# Fitting an antibody Fv to a copper chaperone

How does an antibody grip a surface made of methionine, cysteine and glycine, bordered by histidines and charged side chains? Sulfur-containing side chains are polarizable and form only weak hydrogen bonds, glycine offers little but backbone, and a charged group is costly to bury without a partner. That is the problem posed by this site on a copper chaperone from the Terrabacteria group, whose sequence here may be one domain of the protein.

The target sequence is: MIQTTIHIDGMMCGMCEAHINDAIRKAFSVKKVSASHGKGTAVVLSEEPLDESQLKHIIDETGYTFVSAQVGEPRKRFLGLF

The starting Fv is: VH: QVQLVQSGAEVKKPGSSVKVSCKASGGTYISIAASWVRQAPGQGLEWMGWIIPLSGTTNYAQKFQGRVIITADESSNTAYMELNSLKSEDTAVYYCAKLVLGRKKVDGEDKPESKPIWGQGTMVTVSS VL: DIVLTQTPLSLPVSLGDQASISCRSSQSLLDSDGNNDLHWYLQKPGQSPKLLIYKASNRASGVPDRFSGSGSGTDFTLKISRVEAEDLGVYFCSQDWVNKPWTFGAGTKLELK

Modelled complex:
């Protein structure tokens, strides 16, 4: 299980979060996704790594701006929320 | 620029249903969400729910859960709100508000900017 | 739900007056970026609401600079430096905080004395 933390510019409200979550779920096979406009992030839990180039394309296509992505082990608090 | 045009006024009997449409035209935009908000005569604004057209995901205000159905047809750029089991207290102007994503320049950089665009409103009168 | 309390509910003015409208939120609207999720709308008689100020202090496109917004956290203010006839109507504050219903203040009617 892999956690990808995506930094995204342009999320301004909860509807933006839902829009991003749905765009990621539509494009990738993920276990969980949680966008936060307050943090400017989307946290994704997946069994396989997400291709950063494709991730950037999907996010930019929505009209938001992909800033960066960090791959790591799932944090305990996100495992509890899954 | 994008304009939202809603369907015309309706007079309904208690216990019936109403379906209001909201069509977007003009301009280029990315649609984030469509919300429905109503305003009873002399009252403030009351949010009913939204839809994310990309996925069809909806979120309804608890007050309207079970009575409201919000849908979107992306091919026609039209959102719909259906309110069932109408009561006299449902007499209001019903607004659609679409959240759209555009771009603006800040210090030479393109930045995304979301903003709402409102329709003209649809008066729905519920009377016996 | 986040409750927005506006004061005053009615604000009689003469043209050219300065006007000031307050909005208080039941919880902080300050996000982690230092932005406040508080917006101001004007609804003229017979019209739909029009966005004036977003994120507490930013004027929407086409809004005259006589409109200004200020405040942070729970307390917000809309000011009109010189009221013109086209400014008459009802002003609403609004919030769209994450995972909360979209809510509005009760409105402040700006009207001629």
């Amino acid at each position: 299980m892999i956690q990808t933390t995506i930094h995204i510019d342009g999320m301004m409200c909860g509807m933006c979060e839902a829009h991003i979550n749905d765009a990621i779920r539509k494009a990738f096979s993920v276990k969980k996704v949680s966008a936060s406009h307050g943090k400017g992030t989307a946290v994704v839990l997946s069994e396989e790594p997400l291709d950063e180039s494709q991730l950037k394309h999907i996010i930019d296509e929505t009209g938001y701006t992909f800033v960066s992505a960090q791959v790591g082990e799932p944090r305990k608090r996100f495992l509890g929320l899954f | 620029q994008v304009q939202l045009v809603q369907s015309g006024a309706e007079v309904k009997k208690p216990g019936s249903s109403v379906k209001v449409s909201c069509k977007a035209s003009g301009g280029t935009y990315i649609s984030i969400a469509a919300s429905w908000v109503r305003q009873a005569p002399g009252q403030g604004l009351e949010w009913m729910g939204w839809i994310i057209p990309l996925s069809g995901t909806t979120n309804y205000a608890q007050k309207f859960q079970g009575r409201v159905i919000i849908t979107a047809d992306e091919s026609s750029n039209t959102a719909y709100m259906e309110l069932n089991s109408l009561k006299s207290e449902d007499t209001a102007v019903y607004y659609c508000a679409k959240l759209v994503l555009g771009r603006k320049k800040v210090d030479g950089e393109d930045k995304p900017e979301s903003k709402p665009i409102w329709g003209q409103g649809t008066m729905v009168t519920v009377s016996s | 739900d986040i409750v927005l309390t506006q004061t005053p509910l009615s604000l009689p003015v003469s043209l050219g007056d300065q006007a000031s409208i307050s909005c208080r939120s039941s919880q902080s609207l300050l996000d982690s970026d230092g932005n406040n999720d508080l917006h101001w709308y004007l609804q003229k008689p017979g019209q739909s609401p029009k966005l004036l100020i977003y994120k507490a202090s930013n004027r929407a496109s086409g809004v005259p600079d006589r409109f200004s917004g200020s405040g942070s956290g729970t307390d917000f203010t809309l000011k009109i430096s010189r009221v013109e006839a086209e400014d008459l109507g009802v002003y609403f504050c609004s919030q769209d905080w994450v995972n909360k219903p979209w809510t509005f203040g009760a409105g402040t009617k700006l009207e001629l004395k």

HC and LC denote the antibody's heavy and light chains, each numbered sequentially. Every structure and binding outcome here comes from prediction, and none is measured. Each variant is built on and compared with the working design, the best so far. At first that is the starting Fv, which has no reliably predicted position on the target.

## 1. HC S114L

In our computational screen, HC S114L is predicted to weaken binding. It replaces a small hydroxyl side chain in CDR-H3 with a larger, nonpolar one. Neither version docks convincingly, so no contacts can explain the decline, and the starting Fv stays.

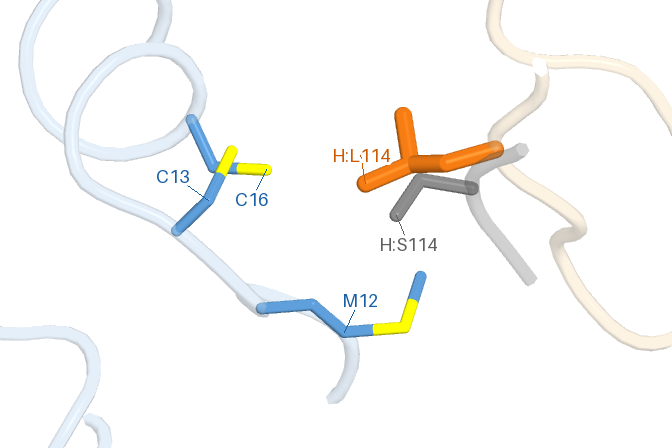
HC S114L beside target M12, C13 and C16, with the old side chain gray, the new one orange and target residues blue. Each close-up shows one of several predicted models, with close polar atoms joined by dashes; the discussion ignores those that don't recur across predictions.

## 2. HC L99Q/R103Y/S114N

Owing to HC L99Q/R103Y/S114N, the modelled complex weakens. These CDR-H3 mutations introduce amides at 99 and 114 and exchange a positive charge for an aromatic ring. The pose remains uncertain, and their separate effects are unknown. The set is dropped.

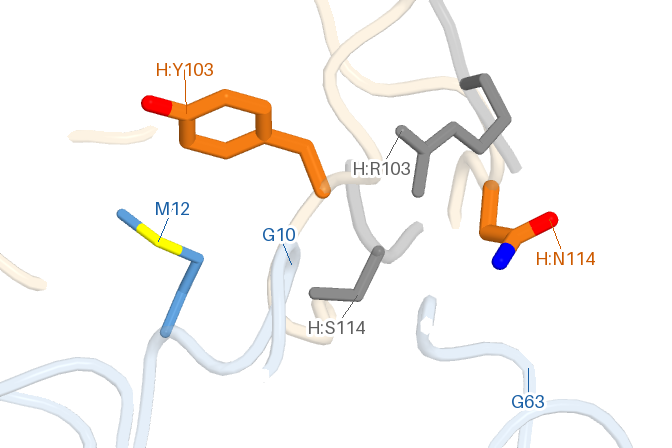
HC R103Y/S114N with target G10, M12 and G63, the old binder overlaid on the new pose.

## 3. LC D96A

LC D96A is predicted to disfavor complex formation. Removing this carboxylate from CDR-L3 leaves the Fv without a settled pose, so we cannot tell what the charge contributes. The aspartate stays.

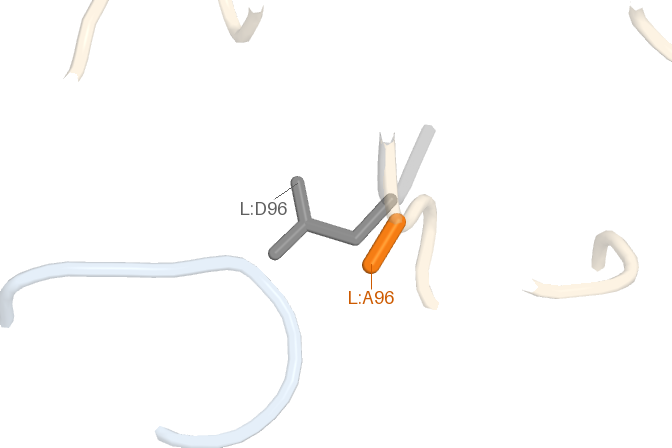
LC D96A, the old binder overlaid on the new pose, with no target residue near enough to draw.

## 4. HC A33F/W50L/T57K

Variant HC A33F/W50L/T57K behaves as a compromised binder in the prediction. It adds a ring to CDR-H1, while CDR-H2 loses a ring and gains a positive charge. With no trustworthy interface before or after, we cannot single out a cause. None of the mutations is kept.

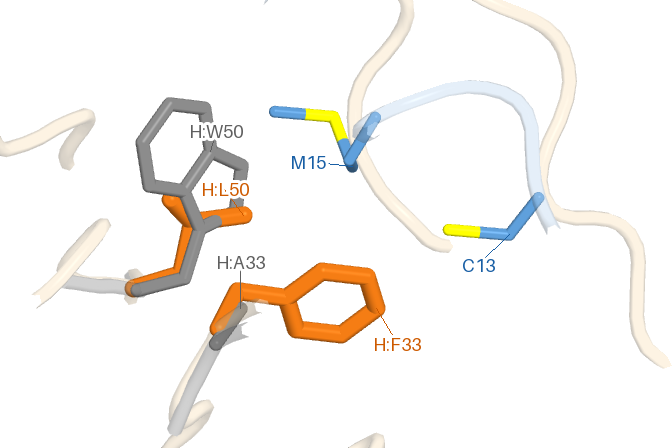
HC A33F/W50L with target C13 and M15, the old binder overlaid on the new pose.

## 5. HC I32L/I52P and LC D33M

Carrying HC I32L/I52P and LC D33M, the Fv is expected to bind less readily. The mutations reshape a nonpolar side chain in CDR-H1, constrain the CDR-H2 backbone with proline and remove a charge from CDR-L1. Docking is still too uncertain to supply a reason, and the starting Fv remains the working design.

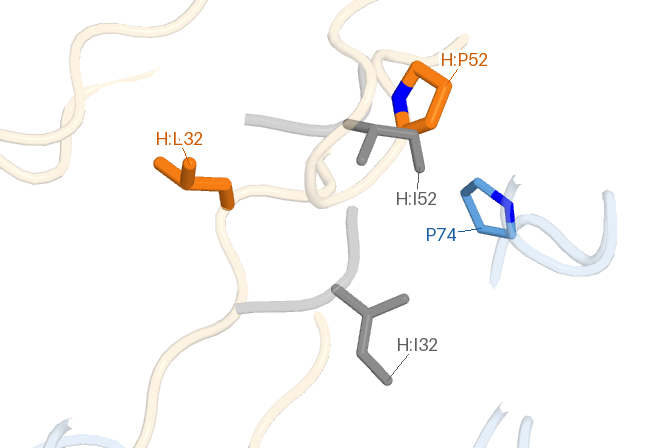
HC I32L/I52P with target P74, the old binder overlaid on the new pose.

## 6. HC T57R

In our computational screen, HC T57R is predicted to strengthen binding greatly. The Fv now adopts a well-defined pose, in which the new CDR-H2 arginine forms a salt bridge with target D22. It also lies near the like charge of target R25, a cost the salt bridge appears to outweigh.

Arginine reaches much farther than threonine, and its flat guanidinium group pairs well with a carboxylate, which plausibly anchors the loop. Lysine at this position in variant 4 gave no such pose, but its accompanying mutations prevent a fair comparison. HC T57R enters the working design.

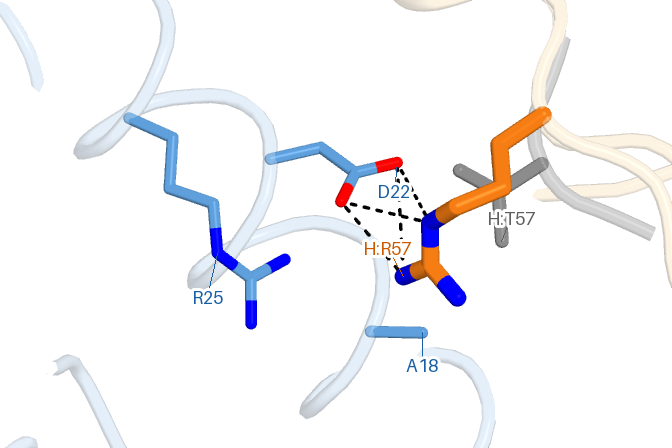
HC T57R with target A18, D22 and R25.

## 7. HC L101M/S114Y and LC D96N

Owing to HC L101M/S114Y and LC D96N, the modelled complex weakens sharply. In the working design, HC L101 rests against target G63 and Y64, HC S114 grazes target M12 and C16, and LC D96 just reaches target C13 and G14. The variant has no dependable pose.

Tyrosine may be too bulky for the space beside the cysteines, but the more flexible methionine or the lost LC charge could also be responsible. All three mutations are discarded.

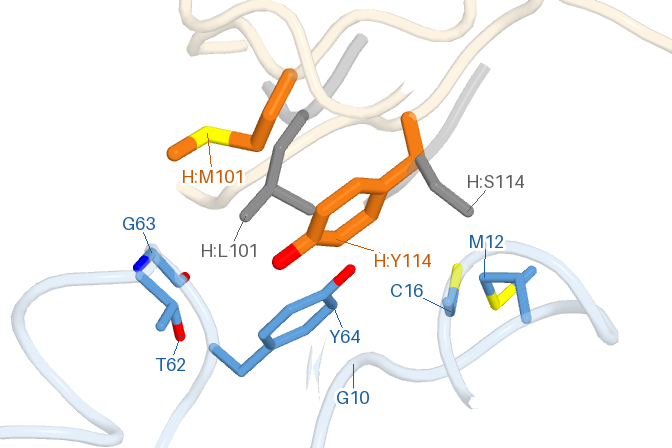
HC L101M/S114Y with target G10, M12, C16, T62, G63 and Y64, the variant overlaid on the earlier pose.

## 8. LC V98S

LC V98S is predicted to favor complex formation. The valine in CDR-L3 packs against target G14, whereas serine only brushes G14 and M15. Meanwhile, in CDR-L1, LC D31 and D33 gain hydrogen bonds to target H37, and LC D33 shifts its packing from target G38 to H37.

The smaller side chain may let the light chain settle where its carboxylates can accept hydrogen bonds from the histidine. A mutation's benefit can thus lie in another loop. LC V98S is carried forward.

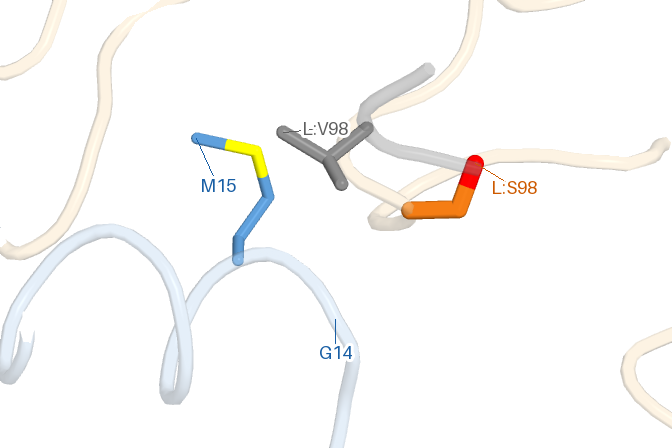
LC V98S with target G14 and M15, the old binder overlaid on the new pose.

## 9. HC L101I/S114L and LC N99T

Variant HC L101I/S114L with LC N99T behaves as an improved binder in the prediction. HC I101 keeps the leucine's contacts with target G63 and Y64. HC L114 packs against target M12, C13 and C16, where serine made only glancing contact. LC T99 sits against target M15, replacing an asparagine that skimmed G14, M15 and A18.

Leucine and the methyl group of threonine both suit sulfur-rich surfaces, so closer nonpolar packing is a reasonable explanation, though no single mutation can claim the gain. HC S114L alone was unfavorable in variant 1, which suggests that any benefit depends on an established pose or on its companions. All three join the working design.

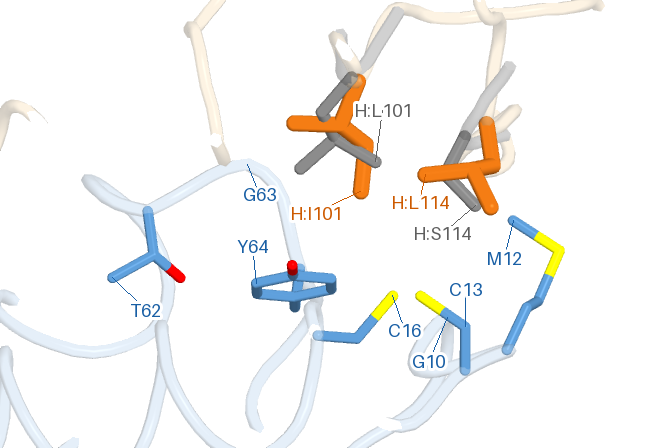
HC L101I/S114L with target G10, M12, C13, C16, T62, G63 and Y64.

## 10. HC I101L

With HC I101L, the Fv is expected to bind about as readily as before. Both isomers lie against target G63 and Y64, so the branch point seems unimportant. This reversion also suggests that the gain in variant 9 comes from HC S114L, LC N99T or both. The working design keeps isoleucine.

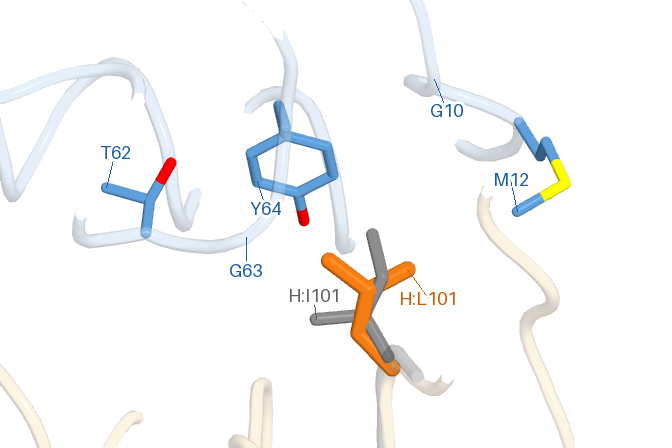
HC I101L with target G10, M12, T62, G63 and Y64.

## 11. HC R103Y

In our computational screen, HC R103Y is predicted to leave binding essentially unchanged. The CDR-H3 arginine donates a hydrogen bond to the backbone of target G63, while tyrosine makes only faint contact there. The bond may be worth little because water can satisfy the same groups. Arginine is retained.

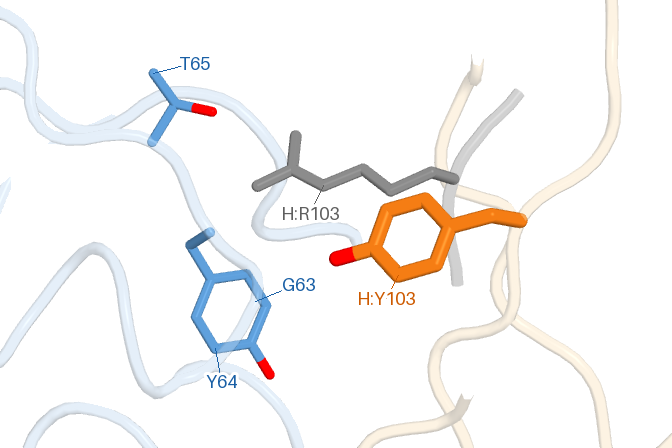
HC R103Y with target G63, Y64 and T65.

## 12. HC R103V

With HC R103V, the modelled complex stays about as stable as before. The short, nonpolar valine gives up the hydrogen bond to target G63 and makes no persistent target contact. Even a replacement for that bond therefore seems unnecessary. The working design is unchanged.

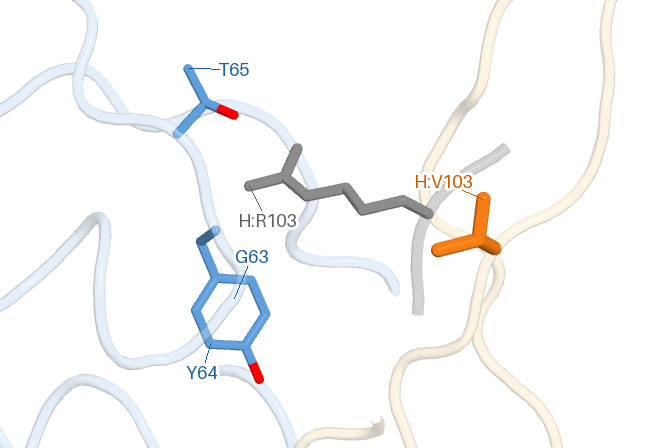
HC R103V with target G63, Y64 and T65.

## 13. LC K55M

LC K55M likely leaves complex formation unaffected, according to the prediction. The CDR-L2 lysine hydrogen-bonds to the backbone of target M12, whereas methionine packs against that residue. LC D33 also regains contact with target G38. The new packing may roughly repay the lost polar interaction, and lysine stays.

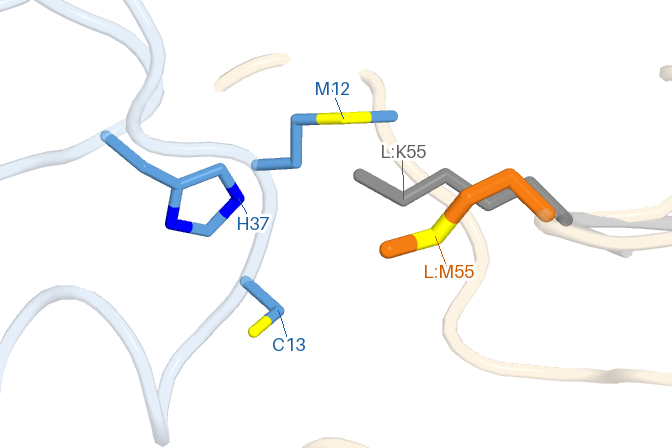
LC K55M with target M12, C13 and H37.

## 14. HC S55D

Variant HC S55D behaves as a severely compromised binder in the prediction. The CDR-H2 serine nestles against target D22 and hydrogen-bonds to it. With aspartate, the Fv no longer docks reliably.

A hydroxyl can donate a hydrogen bond to a carboxylate, but another carboxylate normally cannot and repels it instead. The added charge could also disturb the pairing of HC R57 with target D22. The mutation is rejected.

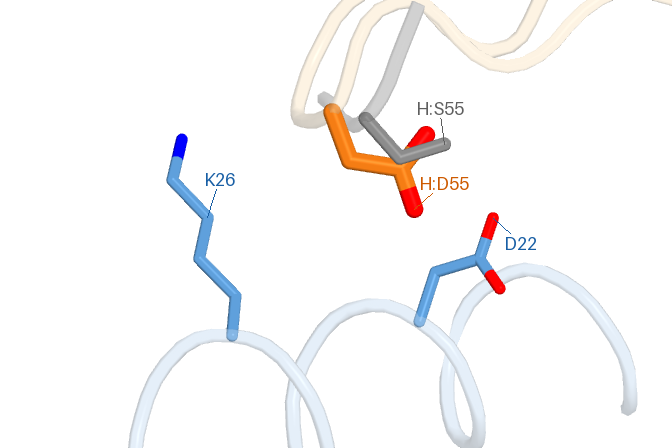
HC S55D with target D22 and K26, the variant overlaid on the earlier pose.

## 15. HC R103H

Carrying HC R103H, the Fv is expected to bind much as before. Histidine loses the hydrogen bond to target G63 and finds no lasting partner on the target. Together with tyrosine and valine, it marks this position as tolerant. Arginine again remains.

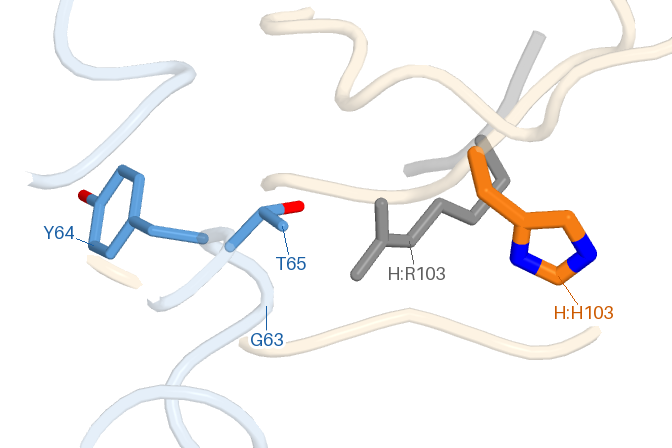
HC R103H with target G63, Y64 and T65.

## 16. LC W97L/T99P/W102F

In our computational screen, LC W97L/T99P/W102F is predicted to weaken binding. In CDR-L3, LC W97 packs against target C13 and shares a backbone-to-backbone hydrogen bond with target M15, and leucine keeps neither interaction. LC P99 has only a light touch on M15, where threonine packed. LC F102 does gain packing on M15, unlike the tryptophan it replaces, which has no stable target contact.

Elsewhere, HC R103 gains a hydrogen bond to the backbone of target Y64, but HC L99 leaves target M15, HC L114 leaves target C13, and LC D33 loses its hydrogen bond to target H37. The remodelled loop seems to loosen both chains' hold, though the three mutations cannot be separated. None is kept.

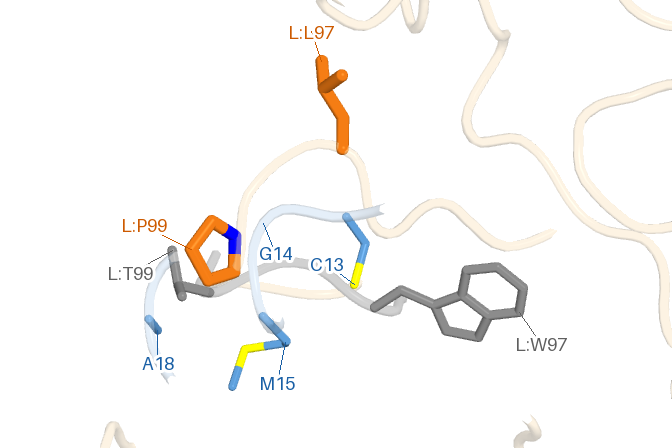
LC W97L/T99P with target C13, G14, M15 and A18.

## 17. HC L99Y

Owing to HC L99Y, the modelled complex weakens markedly. The CDR-H3 leucine packs against target M15, and tyrosine reaches both M15 and C13. However, HC I52 loses its contact with M15, and LC D33 loses its hydrogen bond and packing with target H37.

The larger ring probably acts as a wedge, extending its own contacts while displacing those of other loops. Leucine stays.

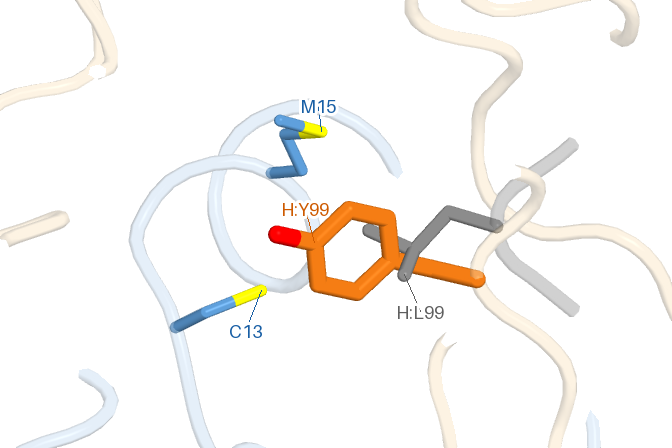
HC L99Y with target C13 and M15.

## 18. HC E113L

HC E113L is predicted to leave complex formation largely unaffected. Neither side chain at this CDR-H3 position makes sustained contact with the target. HC L54 loses packing with target H19, and HC L114 with target C13, apparently at little cost. The added nonpolar surface finds no partner, and glutamate is retained.

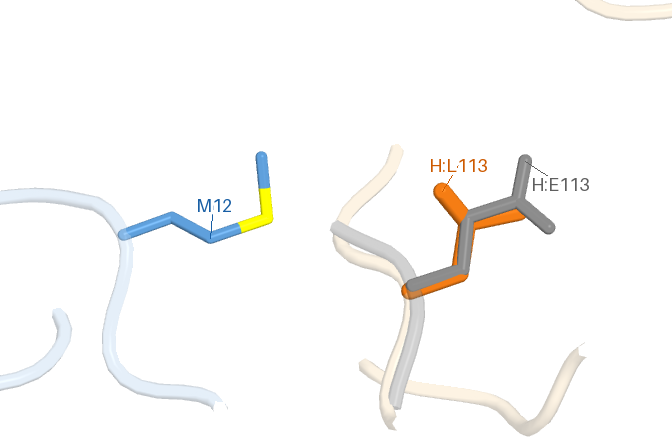
HC E113L with target M12.

## What this target wants from a binder

The best design overall is variant 9, which carries HC T57R/L101I/S114L and LC V98S/N99T. It has a confidently modelled interface and is predicted to bind far better than the starting Fv.

Its sequence is: VH: QVQLVQSGAEVKKPGSSVKVSCKASGGTYISIAASWVRQAPGQGLEWMGWIIPLSGRTNYAQKFQGRVIITADESSNTAYMELNSLKSEDTAVYYCAKLVIGRKKVDGEDKPELKPIWGQGTMVTVSS VL: DIVLTQTPLSLPVSLGDQASISCRSSQSLLDSDGNNDLHWYLQKPGQSPKLLIYKASNRASGVPDRFSGSGSGTDFTLKISRVEAEDLGVYFCSQDWSTKPWTFGAGTKLELK

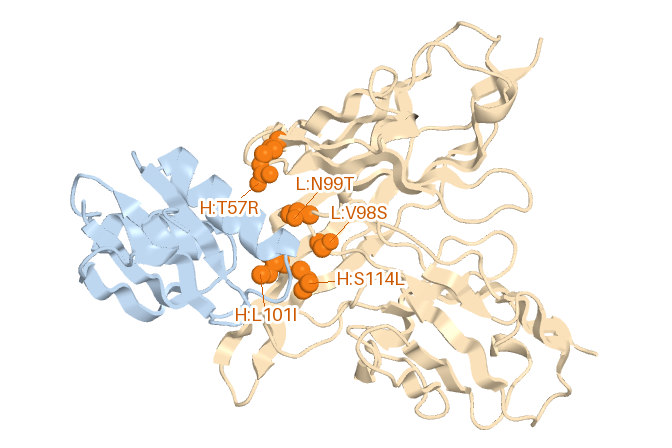
The whole final complex, with the target pale blue, the binder pale orange and side chains that differ from the start as orange spheres.

The predictions favor complementary partners for target D22: arginine at HC 57 and a small hydrogen-bond donor, serine, at HC 55. Nearby, HC L54 lies along target H19, A23 and K26, although that position was never varied.

They also favor well-fitted, largely nonpolar packing around the methionines and cysteines. Target M15 is surrounded by HC I32, W50, I52 and L99, together with LC T99. HC L114 covers target M12, C13 and C16, while LC W97 meets C13 and the M15 backbone. Either leucine or isoleucine at HC 101 suits target G63 and Y64. A small serine at LC 98 is preferred to valine, apparently because it lets LC D31 and D33 hydrogen-bond to target H37.

HC 103, HC 113 and LC 55 tolerate the replacements tried, with no predicted gain. The predictions argue against a negative charge at HC 55, a bulky ring at HC 99, and the combined changes of variants 7 and 16 around the cysteines. They favor side chains that fill their own space while leaving the neighboring loops in contact with the target.